# Shaping a nanobody against an HPr domain

The target, from an HPr domain-containing protein of unclassified Candidatus Omnitrophota: MPIIKKKMIVKNKQGLHARPAAVFVQIANKFDARITVSCGKEQVNGKSIMGILMLGAEKESSIVIETDGEDAQLAMAELEKIVTKEEGL

The starting nanobody: QVQLVESGGGLAQAGGSLRLSCAASGRFSSLKVAAWFRQPPGKEREFVAAGNLKNGSTYYADSVKGRFTISRDNAKNTVYLQMNSLKPEDTAVYYCAANTNLFGLGADEFEYWGQGTQVTVSS

A model of the two together, with the target as the first chain:
Amino acid sequence: MPIIKKKMIVKNKQGLHARPAAVFVQIANKFDARITVSCGKEQVNGKSIMGILMLGAEKESSIVIETDGEDAQLAMAELEKIVTKEEGL
Amino acid sequence: QVQLVESGGGLAQAGGSLRLSCAASGRFSSLKVAAWFRQPPGKEREFVAAGNLKNGSTYYADSVKGRFTISRDNAKNTVYLQMNSLKPEDTAVYYCAANTNLFGLGADEFEYWGQGTQVTVSS
Repeated sequence: MPIIKKKMIVKNKQGLHARPAAVFVQIANKFDARITVSCGKEQVNGKSIMGILMLGAEKESSIVIETDGEDAQLAMAELEKIVTKEEGL
Repeated sequence: QVQLVESGGGLAQAGGSLRLSCAASGRFSSLKVAAWFRQPPGKEREFVAAGNLKNGSTYYADSVKGRFTISRDNAKNTVYLQMNSLKPEDTAVYYCAANTNLFGLGADEFEYWGQGTQVTVSS
């Protein structure tokens, strides 16, 4: 199974902070795929709330999500919705 | 190669304050995350607070939110833990820890550790 990598721009008004970060991690943990999120030269475990918060991706930041596993495509689709949804929480 | 040395521990009364310091030497600029852990008497080491040394993001354990603040002074290569509204259950040995990356931030995954400083809070 191929590893899926996708570059995207954070469009969520709050960035990957507070509630969007919590929602991201909750969704990520529903999938079996290994999930890595990168911003610049930094990589974090996408299933770790501390990792996502320490990454601190702001609105308009470029990130790369990597999903690897049986459900990698479904995981990517769901996580992209959270990252690119412009609506505030 | 980084060495971490904690200071500022001691005896406080409930409701009081202490400020812990964690002085880092060596390749300080390579550090990306600093954290505080504590080990209460007879219990496992537990997470207290973490901060991203580059972007300033922070994260706190629920038991200390609103009472403790992690901060840093880059000119002094020092990380602080300001502890306000202290409670007897805050009694523990406090450890400073640091990483050069954001991967593997569990309690047993930090790369560098200080020796610990005792904090005792009496009622």

The site joins a target strand carrying Glu42, Gln43, Val44 and Asn45 to a hydrophobic helical patch around Met50, Leu53 and Met54. The binder's CDR1 loop reaches the strand, CDR2 and framework Phe47 meet the helix, and CDR3 spans both. Numbering is sequential along each chain, without an antibody scheme.

All structures and binding effects here are computed, not measured, and may be mistaken. Each variant edits the template, meaning the best nanobody so far.

## The strand and the helical patch

What does isoleucine in place of Val33 do, together with threonine in place of Phe103? Val33 grazes target Met54, while Phe103 lies along target Gln43, Val44 and Asn45.

Prediction: The variant is expected to be a much weaker binder, and it cannot be placed reliably on the target. Threonine may be too small to cover the strand, though either edit could be responsible.

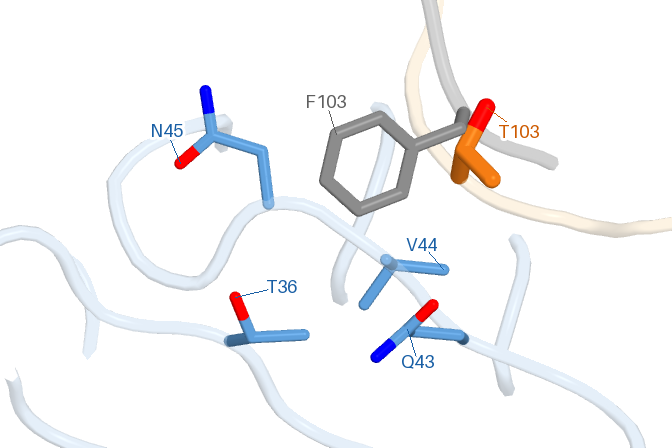
Threonine (orange) in place of Phe103 (gray), with target Gln43, Val44 and Asn45 (blue). Here and below, any dashes link polar atoms that lie close in one sampled model; the text follows the consensus of the predictions, so the two can differ.

What about tyrosine in place of Lys32 and glutamate in place of Phe103? Lys32 forms a salt bridge with target Glu42, and Phe103 covers the adjoining strand.

Prediction: The pair is predicted to diminish binding, leaving the binding geometry uncertain. Removing a positive charge and adding a negative one near target Glu42 is plausibly unfavorable.

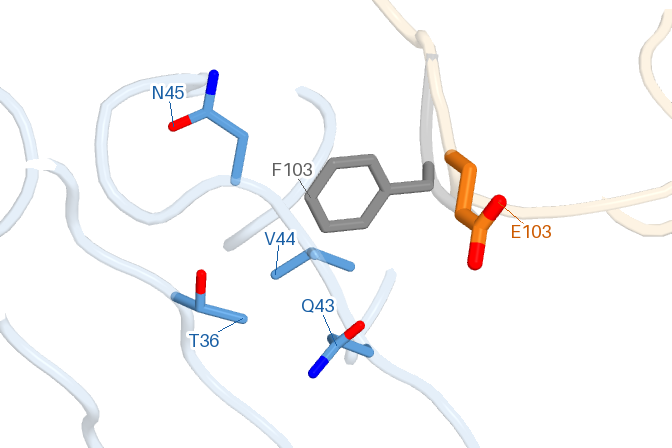
Glutamate in place of Phe103, with target Gln43, Val44 and Asn45.

How do isoleucine in place of Ser57 and methionine in place of Tyr59 fare? Ser57 hydrogen-bonds to target Leu53's backbone and touches target Met54; Tyr59 rests against target Met50 and Leu53.

Prediction: Binding is expected to be about unchanged, so the template stays. Met59 keeps tyrosine's partners and adds target Met54, but Ile57 only skims the surface, and binder Asn55 loses its hydrogen bond to target Leu55's backbone. Gains and losses may cancel.

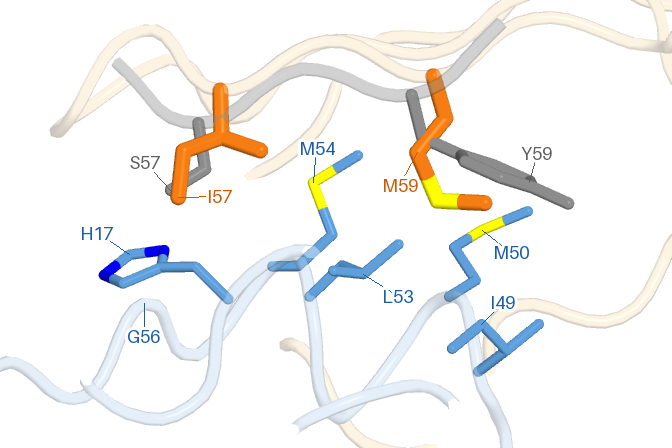
Methionine in place of Tyr59 and isoleucine in place of Ser57, with target Met50, Leu53 and Met54.

What follows from leucine in place of both Ser57, which meets target Leu53 and Met54, and Phe103, which lies on the strand?

Prediction: This variant is superior by the score and becomes the template. Leu57 sits against target Met54, and Leu103 against target Gln43 and Val44. Binder positions 55 and 57 each lose a hydrogen bond, so better hydrophobic fit may compensate; neither edit is isolated.

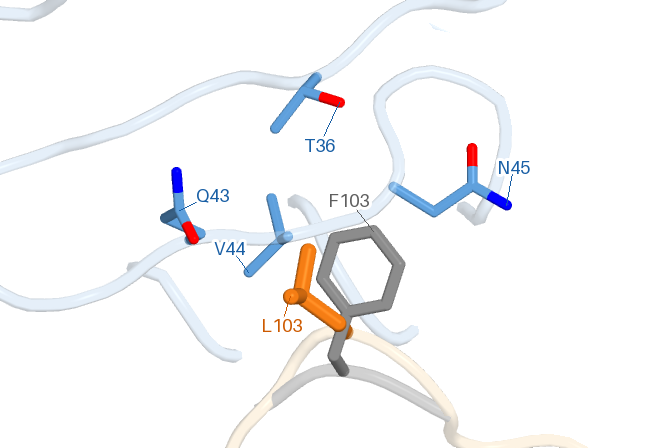
Leucine in place of Phe103, with target Gln43, Val44 and Asn45.

## Around target Glu42 and Met54

What happens with tyrosine in place of Gly51 and tryptophan in place of Leu102? Gly51 brushes target Met54, and Leu102 contacts target Glu42 and Val44.

Prediction: These edits are predicted to diminish binding sharply. No dependable complex emerges, perhaps because one or both large rings crowd the interface.

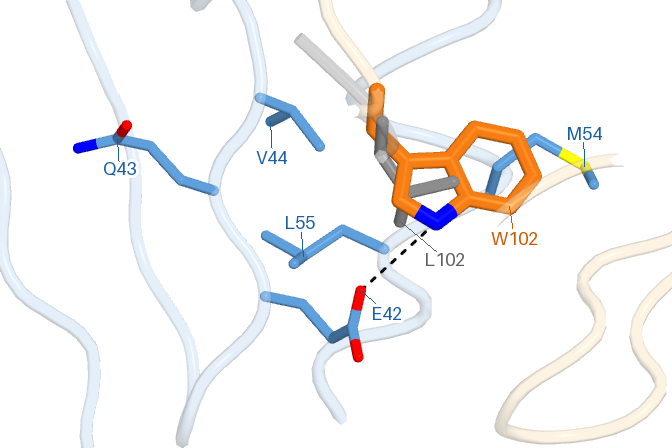
Tryptophan in place of Leu102, with target Glu42, Val44 and Met54.

How does the template respond to tyrosine in place of Lys32, the partner of target Glu42, and isoleucine in place of Leu105, which touches target Met50?

Prediction: A far weaker binder is expected, with its placement unresolved. Tyrosine cannot keep the salt bridge, and isoleucine's branching near the backbone may fit poorly.

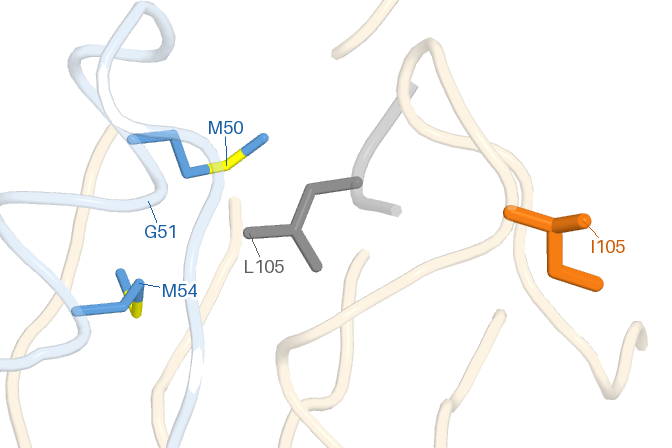
Isoleucine in place of Leu105, overlaid on the template's pose, with target Met50, Gly51 and Met54.

What of histidine in place of Asn52 and tryptophan in place of Thr58? Asn52 hydrogen-bonds to target Met54's backbone; Thr58 has no consistent target partner.

Prediction: The variant is far inferior by the score, and its contacts are uncertain. Histidine may fail to reproduce asparagine's hydrogen-bond geometry, or tryptophan may disturb the loop.

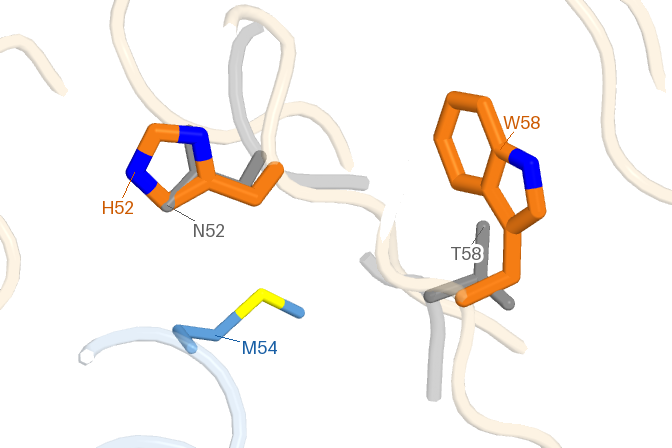
Histidine in place of Asn52 and tryptophan in place of Thr58, with target Met54.

What changes with valine in place of Leu57 and methionine in place of Leu105? These leucines contact target Met54 and Met50, respectively.

Prediction: This is expected to be a weaker binder. Both contacts survive, Met105 also reaches target Met54, and binder Asn55 regains its bond to target Leu55, while binder Tyr59 loses target Ile49. The contacts do not readily explain the decline.

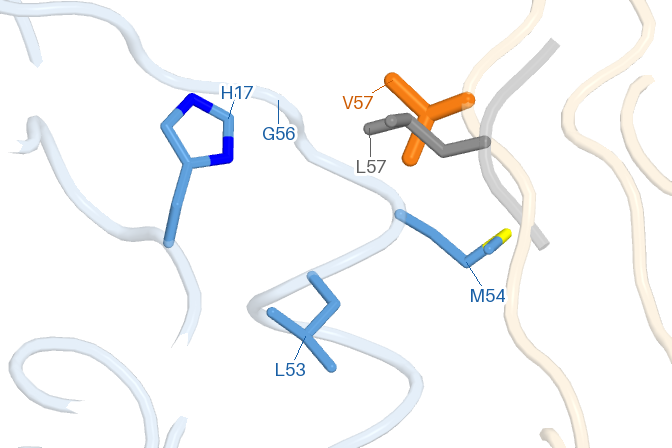
Valine in place of Leu57, with target His17, Leu53 and Met54.

How about asparagine in place of Lys32 and tryptophan in place of Asn52? The existing residues bond to target Glu42 and the target Met54 backbone, respectively.

Prediction: The combination is predicted to diminish binding greatly, and no trustworthy arrangement appears. Losing the salt bridge and hydrogen bond together is a likely cause.

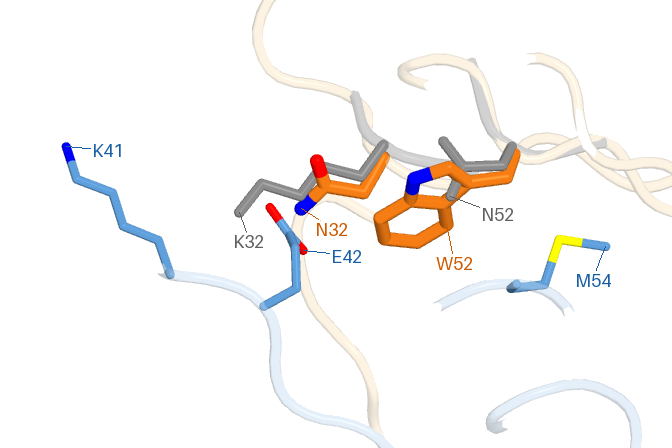
Tryptophan in place of Asn52 and asparagine in place of Lys32, overlaid on the template's pose, with target Lys41, Glu42 and Met54.

## CDR3 across the site

What results from lysine in place of Thr58, which lacks a steady target contact, and isoleucine in place of Leu103, which touches target Gln43 and Val44?

Prediction: By the score, this variant is greatly inferior, with no reliable placement. Isoleucine matches leucine's size, so branching may matter, although the added charge could also be responsible.

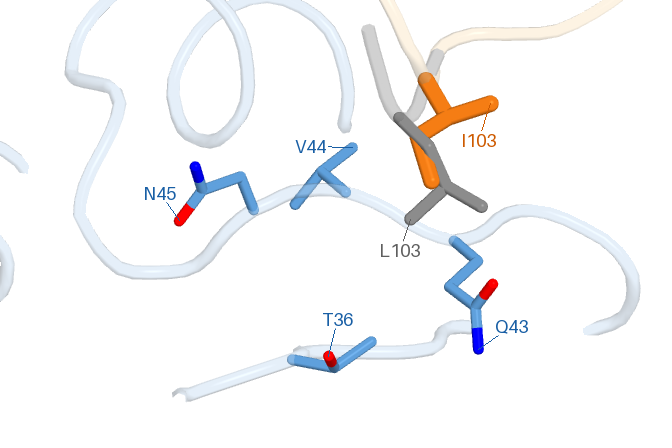
Isoleucine in place of Leu103, with target Gln43, Val44 and Asn45.

What do isoleucine in place of Leu102 and phenylalanine in place of Leu103 bring? Both leucines touch target Val44, with Leu102 also meeting target Glu42 and Leu103 target Gln43.

Prediction: A weaker binder is expected. Ile102 adds target Met54 and Leu55, Phe103 makes a backbone-to-backbone hydrogen bond with target Asn45, and binder Leu105 reaches target Met54. However, binder Asn55 and Leu57 lose their hold on that methionine, suggesting that CDR3 gains at CDR2's expense.

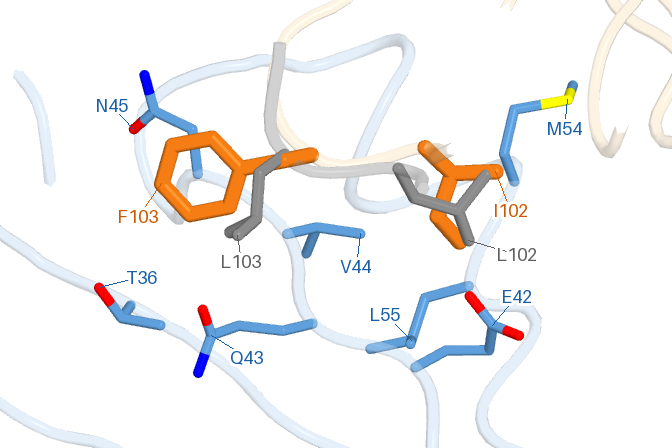
Isoleucine in place of Leu102 and phenylalanine in place of Leu103, with target Glu42, Val44, Asn45 and Met54.

What is the effect of isoleucine in place of Leu57, beside target Met54, and arginine in place of Leu102, against target Glu42 and Val44?

Prediction: The edits are predicted to diminish binding severely, and the complex is poorly defined. Despite the nearby glutamate, position 102 may be too enclosed for a long, charged side chain.

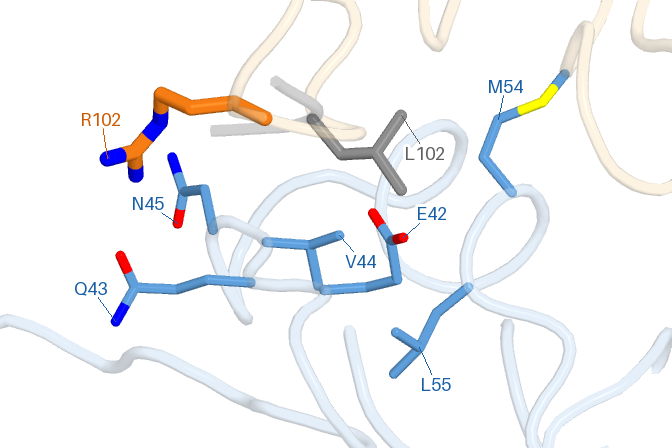
Arginine in place of Leu102, with target Glu42, Val44 and Met54.

How do asparagine in place of Leu57 and glutamate in place of Leu105 perform? The leucines lean on target Met54 and Met50, respectively.

Prediction: This variant is much inferior by the score, and no clear binding mode emerges. Polar groups probably pay a price for shedding water against the methionines.

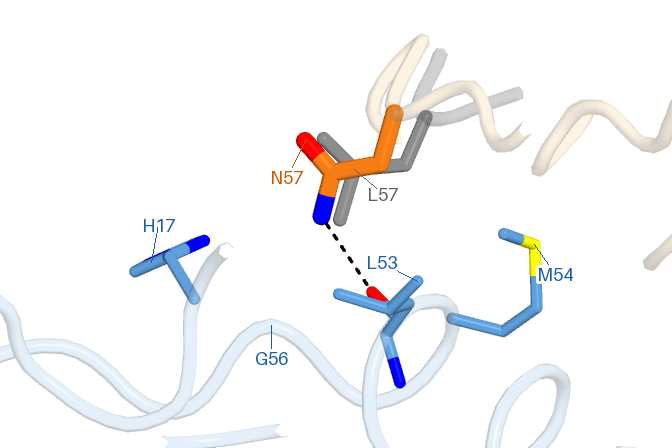
Asparagine in place of Leu57, with target His17, Leu53 and Met54.

And histidine in place of Leu102 with phenylalanine in place of Leu105? Leu102 meets target Glu42 and Val44, while Leu105 meets target Met50.

Prediction: The result is expected to be a much weaker binder, of uncertain orientation. Flat, rigid rings may not fit where the leucines sit.

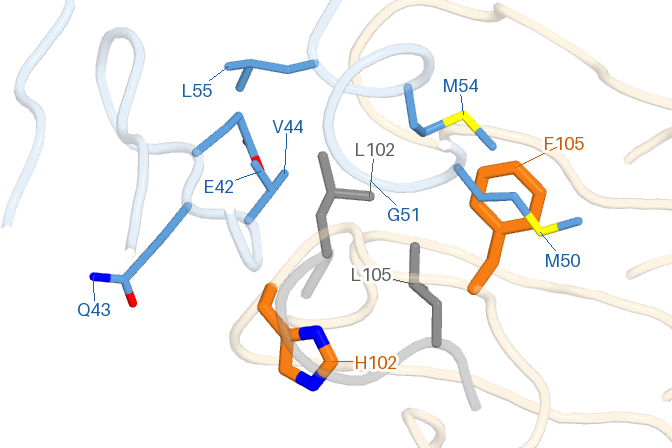
Histidine in place of Leu102 and phenylalanine in place of Leu105, with target Glu42, Val44, Met50 and Met54.

## The margins of the interface

What comes of isoleucine in place of Val33 and threonine in place of Gly51? In this template, Val33 has no lasting target contact and Gly51 just reaches target Met54.

Prediction: The pair is predicted to boost binding and joins the template. Ile33 settles against target Met54, Thr51 only brushes it, and binder Tyr59 loses target Ile49. Isoleucine's extra carbon may fill a gap. Its earlier poor showing may therefore reflect the accompanying Thr103 or the different template.

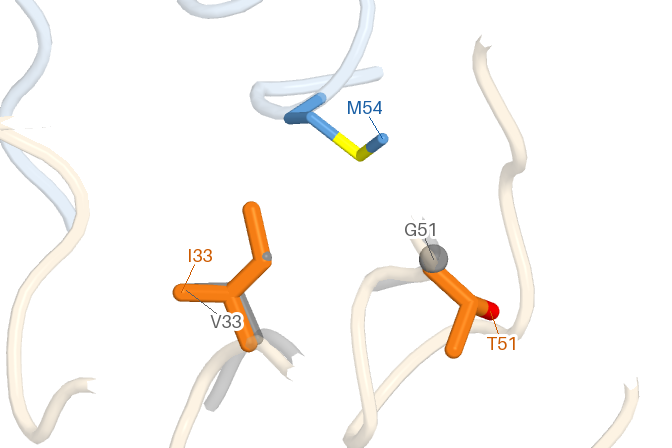
Isoleucine in place of Val33 and threonine in place of Gly51, with target Met54.

What about proline in place of Gly56 and asparagine in place of Gly104? Neither glycine consistently touches the target.

Prediction: The variant is superior by the score, and both edits are kept. Neither new residue makes steady target contact, but binder Leu102 now reaches target Met54. Replacing flexible glycines may steady the loops, though the contacts cannot establish this.

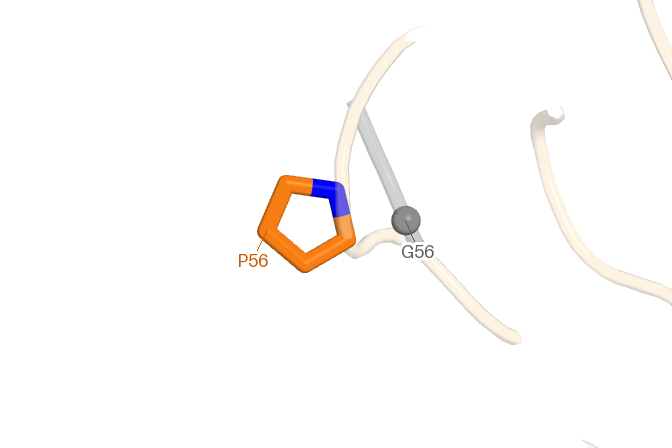
Proline in place of Gly56, with no target residue near enough to draw.

## The whole interface

The best design overall: QVQLVESGGGLAQAGGSLRLSCAASGRFSSLKIAAWFRQPPGKEREFVAATNLKNPLTYYADSVKGRFTISRDNAKNTVYLQMNSLKPEDTAVYYCAANTNLLNLGADEFEYWGQGTQVTVSS

It carries Ile33, Thr51, Pro56, Leu57, Leu103 and Asn104 and is expected to be a much stronger binder than the starting nanobody. Confidence in its modelled interface is moderate.

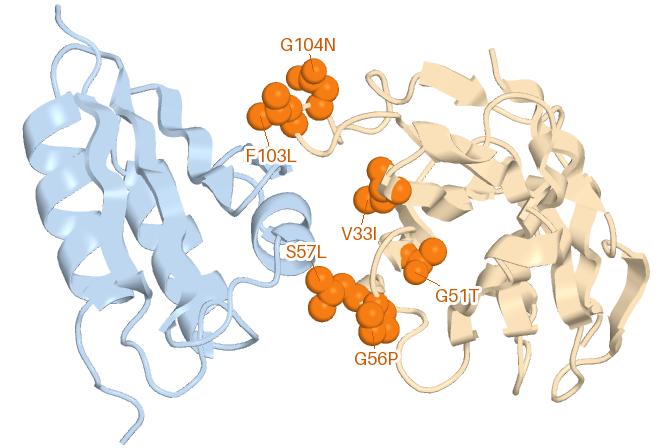
The final complex, with the target pale blue, the binder pale orange and side chains that differ from the start as orange spheres.

The predictions favor hydrophobic cover for the target helix: binder Ile33, Leu57 and Leu102 around target Met54, and binder Phe47, Tyr59 and Leu105 around target Met50. Along the target strand, they favor leucines at binder positions 102 and 103. Two polar anchors persist: positively charged Lys32 for target Glu42, and compact Asn52 for target Met54's backbone. Binder Pro56 and Asn104 may help through loop shape.

Because edits come in pairs, single-position lessons remain tentative. The predictions favor keeping both anchors and avoiding rings at binder positions 102 and 105, charges at 102, 103 and 105, and isoleucine or valine in place of the interface leucines. Fit across the whole site appears to matter more than added contacts.